The target is the addiction module toxin RelE from Candidatus Synechococcus spongiarum.

Target sequence: MATGRRLEHSGEFERALQSFAKKDRRLREQVGKVLELRLQQGPGNDPKLQRVEGCPVFKTRIPAQGRGKRGGARVIYYCDHERLLPLFIYIKSKKENTNREDIGQIRNALQAAGLWPE

Starting minibinder sequence: ESAKARIMRRLRRELKAMAREIKRYIVREAKKNGKKVDEDLIDDHLDEYIPAILDAFEKLLSQ

This is the structural model for those sequences.
Amino acid sequence: MATGRRLEHSGEFERALQSFAKKDRRLREQVGKVLELRLQQGPGNDPKLQRVEGCPVFKTRIPAQGRGKRGGARVIYYCDHERLLPLFIYIKSKKENTNREDIGQIRNALQAAGLWPE
Amino acid sequence: ESAKARIMRRLRRELKAMAREIKRYIVREAKKNGKKVDEDLIDDHLDEYIPAILDAFEKLLSQ
């Protein structure tokens, strides 16, 4: 690893991931693989969230298992040069995008980690 | 239905239509220039900008 960035954890994200993983046995593995790539390489071309007061928060696609079909999960994560912190996960087929409540949840997670401005 | 709600519903519709046209243009131009296009990534980017624009205008209409 050339960056020195560390993968951090949040209990809320881990609980959500566990809940979705009950219905998709490989989801935890796929999330881990994608987040490891982002840990090593940074956000790349991942979309940056616009409603989080400029925090470096991005959305990455977690591919659907086995078939390459579109859909699957999205993981929202904070990433700077010191850490990568997964914040939120949703299933694209069940939720088209984050809503205002989800953004509030993401803000609360950033605040709890001391990453929210002021 | 309030005037704000009517305005916001129309704005959402028009913004989504504009986003579809922007995506269509990007895809067409990328293909003309021999570039690969990840349409799902374009959609994911648009999904971050559209709500931000709508939120900004809704706040303006509330003040």

All structures and effects on binding described here come from computation, not measurement.

E48R sends computed binding sharply down. In the starting design, E48 on the binder's second helix lies against target L49 and K59 and forms a salt bridge with the lysine. The mutant cannot be placed reliably, plausibly because arginine turns that attraction into repulsion.

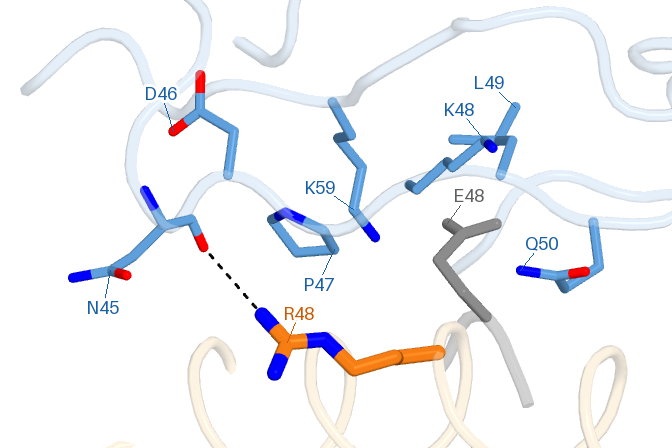
E48R near target L49 and K59, with the old side chain gray, the new one orange and target residues blue. Throughout, dashed lines are the polar contacts of just the one model drawn; the discussion ignores those that don't recur across predictions.

D38L/A52S is predicted to weaken binding. Leucine in the binder's loop gives up the salt bridge from D38 to target R61, while serine rests on target Q50 as alanine did. Binder L41 also loses contact with target P47. The missing charge pair is a likely cost, although the changes are not separated.

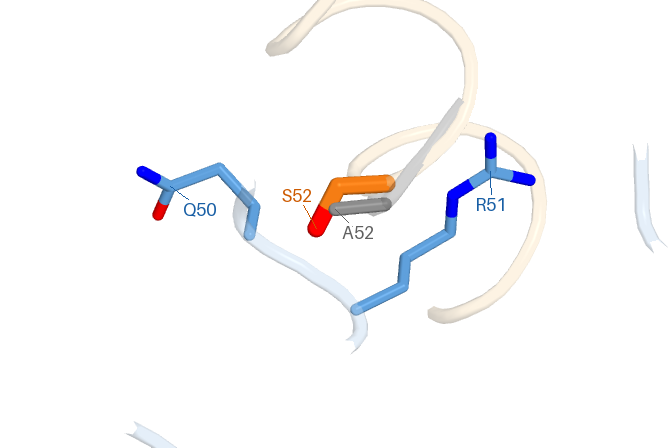
A52S beside target Q50 and R51.

D44I/Y49R is a far poorer predicted binder. Binder D44 lies against target K59 and pairs with target R74, and binder Y49 rests on target Q50. The mutant, which removes an acid and adds a base opposite a positively charged surface, has no dependable modelled position.

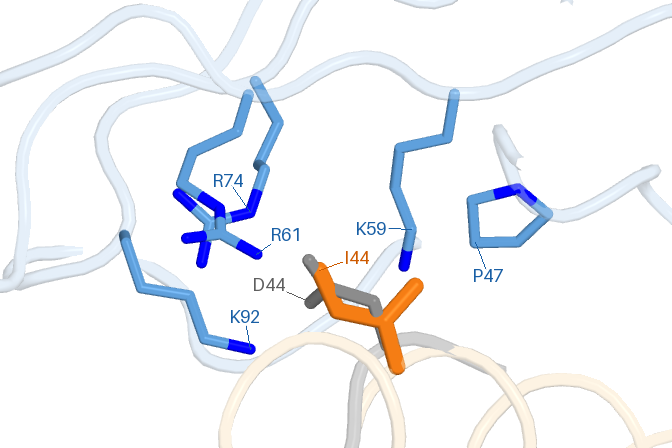
D44I near target K59 and R74, with the mutant overlaid on the earlier design's pose.

With D40E, computed binding goes up. The aspartate, on the second helix, forms a salt bridge with target R61. Glutamate keeps it, lies along that arginine and also pairs with target R74, so the extra methylene appears to bring the same charge within reach of both. This mutant becomes the working design.

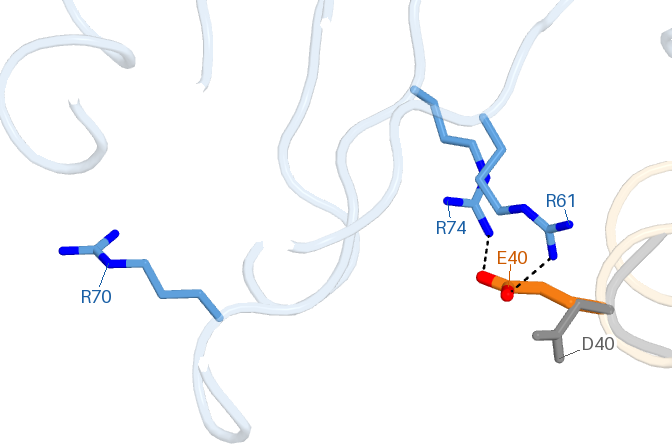
D40E with target R61, R70 and R74.

The predicted effect of L41F is negative. Leucine sits against target P47, whereas phenylalanine lies on target N45 instead. Binder D44 gains a backbone hydrogen bond with target K59, but the large ring may fit this target loop less well.

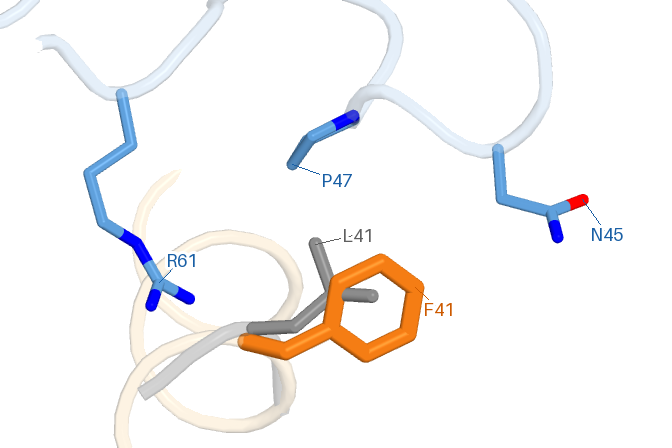
L41F among target N45, P47 and R61.

L41N leaves computed binding about level, and the working design keeps leucine. Asparagine trades the contact with target P47 for a hydrogen bond to the backbone of target N45, while binder D44 settles against the proline. These gains may offset the loss, suggesting that this position need not be hydrophobic.

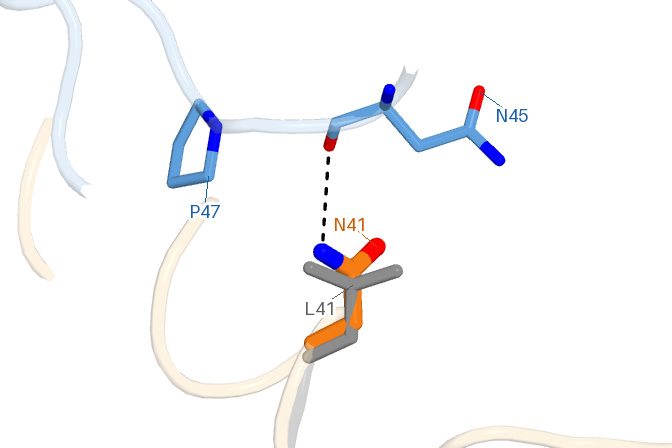
L41N next to target N45 and P47.

D47N/P51L is computed to be unfavorable. The neutral asparagine still touches target N97 but loses the aspartate's backbone hydrogen bond there and its salt bridge with target K92. Leucine extends the proline's contact with target R51 to N97, while binder D55 stops pairing with R51. Lost charge pairs may outweigh the added packing and a new salt bridge from binder D44 to target K59.

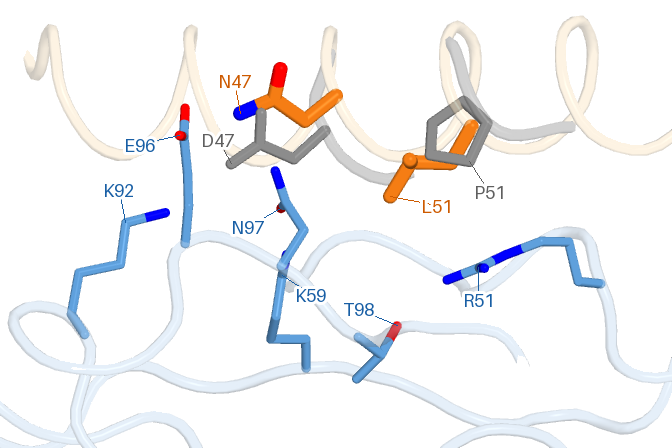
D47N/P51L with target R51, K92 and N97.

Computed binding goes down with Y49N. The tyrosine lies against target Q50, which the shorter asparagine only grazes. Farther along the helix, binder D55 loses its salt bridge with target R100, so the cost may be partly indirect.

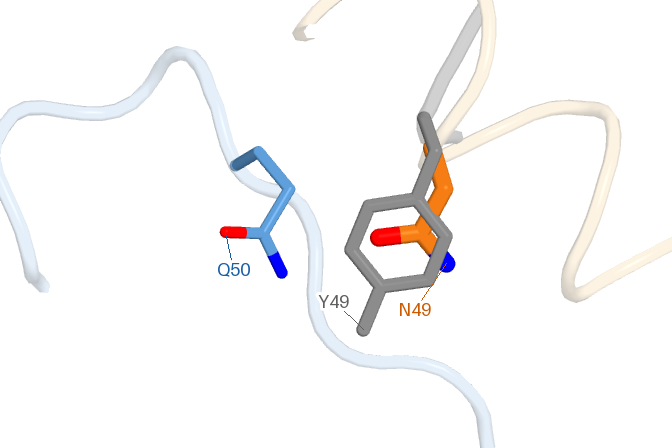
Y49N opposite target Q50.

D38L/D55S is predicted to weaken binding greatly. It removes the acids that pair with target R61 (binder D38) and with target R51 and R100 (binder D55), and the resulting complex is too uncertain to interpret. The earlier mutant containing D38L suffered less, which hints at a role for D55 without isolating it.

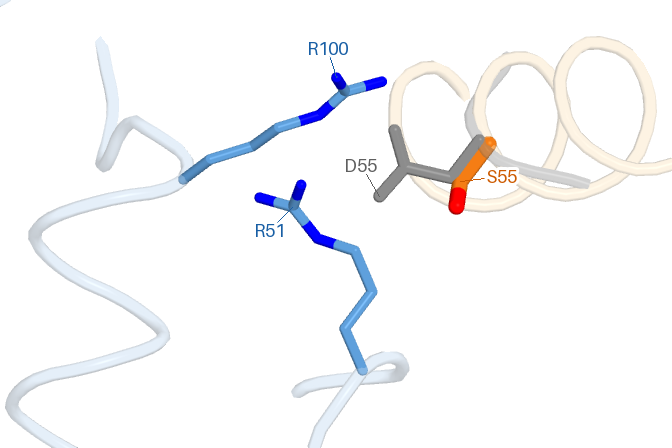
D55S near target R51 and R100, with the mutant superimposed on the earlier design's pose.

For D47H/E58K, the predicted effect is strongly negative. Histidine keeps the backbone hydrogen bond with target N97 and touches target E96, but loses the salt bridge to target K92. Lysine puts a positive charge beside target R100, formerly the partner of binder E58. Both changes plausibly worsen the electrostatic match.

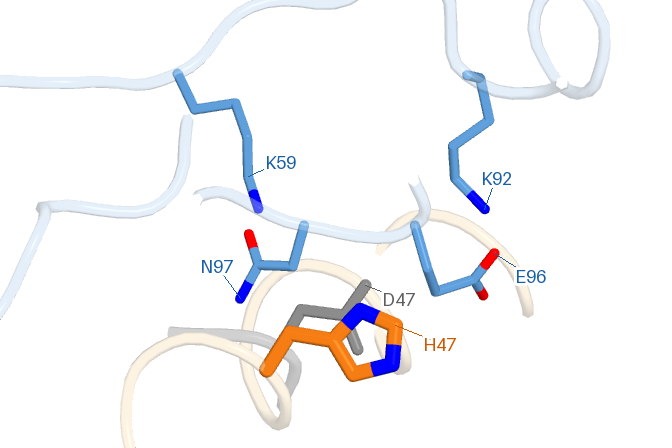
D47H among target K92, E96 and N97.

E48Y/P51Q is computed to be highly unfavorable. Tyrosine cannot reproduce the salt bridge from binder E48 to target K59, and glutamine replaces the compact proline against target R51. No reliable arrangement emerges. The result agrees with a need for E48, although the glutamine may contribute.

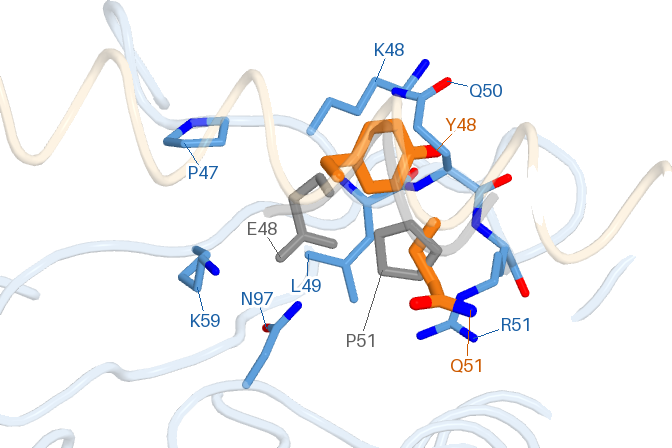
E48Y/P51Q near target L49, R51 and K59, with the mutant placed on the earlier design's pose.

Y49R/P51A is a better predicted binder and becomes the working design. Arginine gives up the tyrosine's contact with target Q50 and finds no stable partner, while alanine stays against target R51. Elsewhere, K16 on the binder's first helix pairs with target E96, binder L41 moves from target P47 to N45, binder D44 meets P47, and binder D38 releases target R61.

These local contacts do not readily explain the gain. Replacing proline may regularize the helix, but neither change is tested alone. Tolerance of arginine here does suggest that D44I was the main liability in D44I/Y49R.

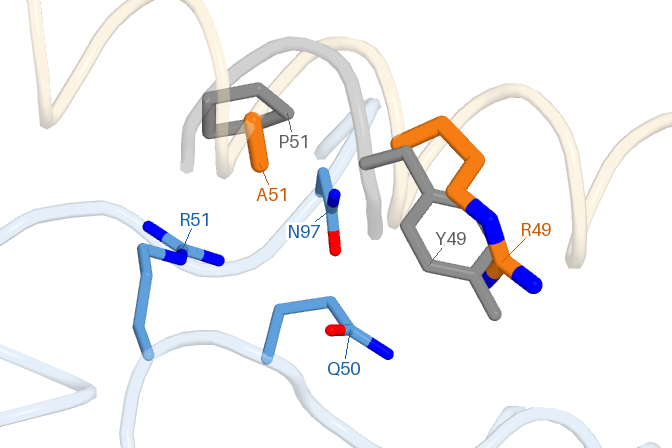
Y49R/P51A with target Q50, R51 and N97.

Computed binding drops steeply with D47Q/E48S. The original acids pair with target K92 and K59, respectively, and both hydrogen-bond with target N97. In the mutant the binder shifts: glutamine only brushes target Q50, and serine meets target P47 and the backbone of target K48. Binder E40 takes over K59, and binder K16 loses target E96. The acids at 47 and 48 together appear to hold the helix in register.

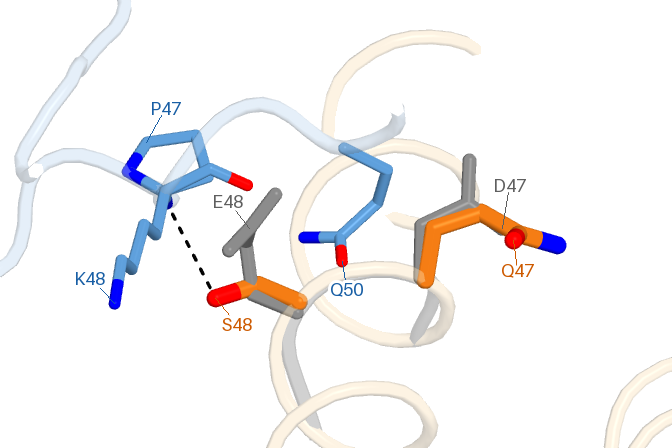
D47Q/E48S near target P47, K48 and Q50, with the old binder overlaid on the new pose.

E48D is predicted to weaken binding severely, and the binder's placement becomes uncertain. Glutamate lies along target L49 and K59, pairs with the lysine and hydrogen-bonds to target N97. Aspartate has the same charge but is a methylene shorter, so this site appears to require reach as well as acidity.

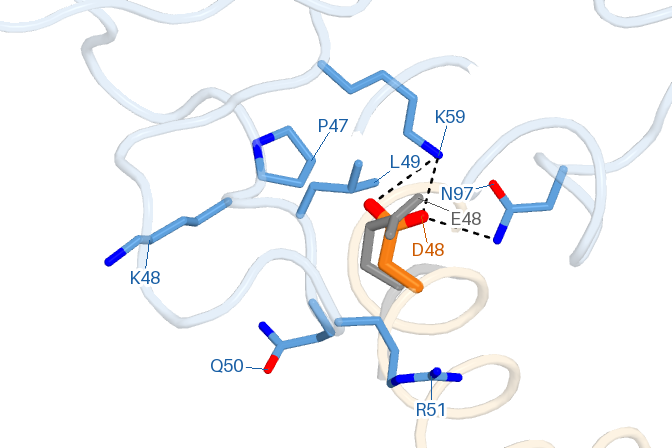
E48D among target L49, K59 and N97.

H45W/D47Y is a much poorer predicted binder, with no trustworthy model of the complex. Binder H45 hydrogen-bonds to the backbone of target N45 and rests on target P47, while binder D47 engages target K92 and N97. Bulky aromatics may disrupt these polar contacts or crowd the interface, and their separate costs are unknown.

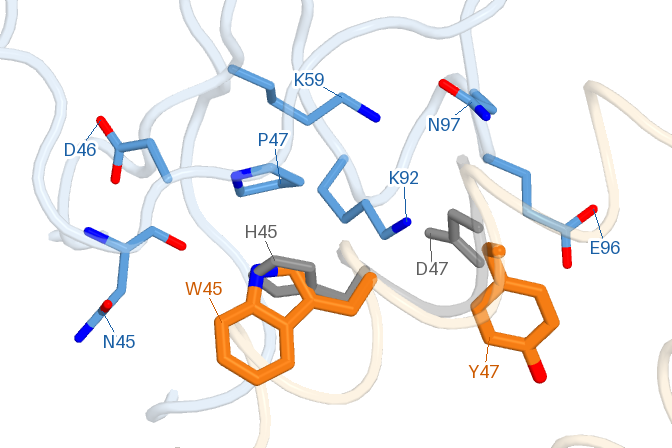
H45W/D47Y near target N45, P47, K92 and N97, with the mutant set on the earlier design's pose.

A52D is predicted to strengthen binding and joins the working design. Aspartate rests on target Q50 as alanine did, with no salt bridge of its own. Nearby, binder E48 gains a salt bridge to target R51, and binder R49 hydrogen-bonds to the backbone of target K48. The benefit may come from these adjustments and from added negative charge near a basic surface.

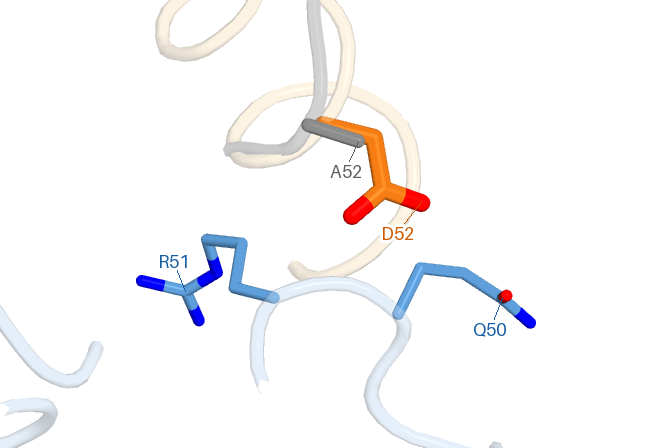
A52D beside target Q50 and R51.

The predicted effect of D47N/D52E is negative. Asparagine replaces the aspartate's like-charge approach to target E96 with a hydrogen bond, but forfeits the salt bridge to target K92. Glutamate stays on target Q50, while binder E48 and A51 both lose contact with target R51. New salt bridges from binder D44 to K92 and from binder D55 to target R100 apparently fail to compensate.

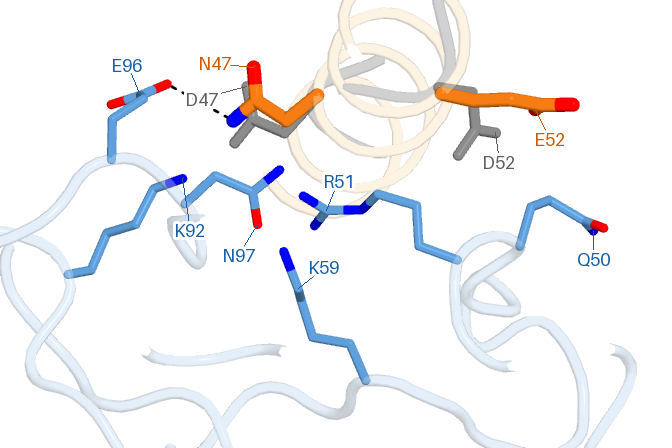
D47N/D52E with target Q50, R51, K92 and E96.

The best design overall carries D40E/Y49R/P51A/A52D. It is a far better predicted binder than the starting design, and its interface is modelled with confidence.

Final sequence: ESAKARIMRRLRRELKAMAREIKRYIVREAKKNGKKVDEELIDDHLDERIADILDAFEKLLSQ

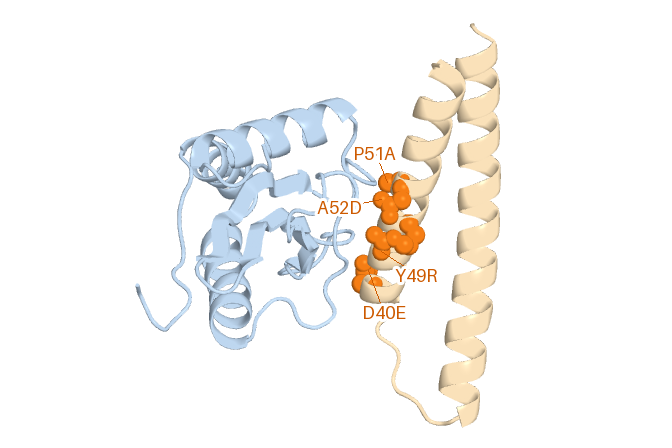
The final complex, with the target pale blue, the binder pale orange and side chains that differ from the start as orange spheres.

Against this target, the predictions favor a helix that presents acids of suitable length to a basic surface. The clearest requirement is glutamate at binder position 48, reaching target K59, R51 and N97. Glutamate at 40 spans target R61 and R74, and aspartate at 52 is preferred to alanine beside target Q50. Aspartates at 44 and 47, paired with target R74 and K92, and histidine at 45, against target N45 and P47, also appear worth keeping, although they are only ever replaced alongside other changes.

Around this core, the predictions favor arginine at binder position 49 together with alanine at 51, and accept leucine or asparagine at 41. Binder K16 supplies a positive partner for target E96, while the salt bridges from binder D38 and E58 are absent from the final model. The changes to avoid are shortening or reversing the charge of E48, placing phenylalanine at 41 or asparagine at 49 and, on the less direct evidence of combined changes, removing the acids at 44, 47 or 55 or setting a lysine beside target R100.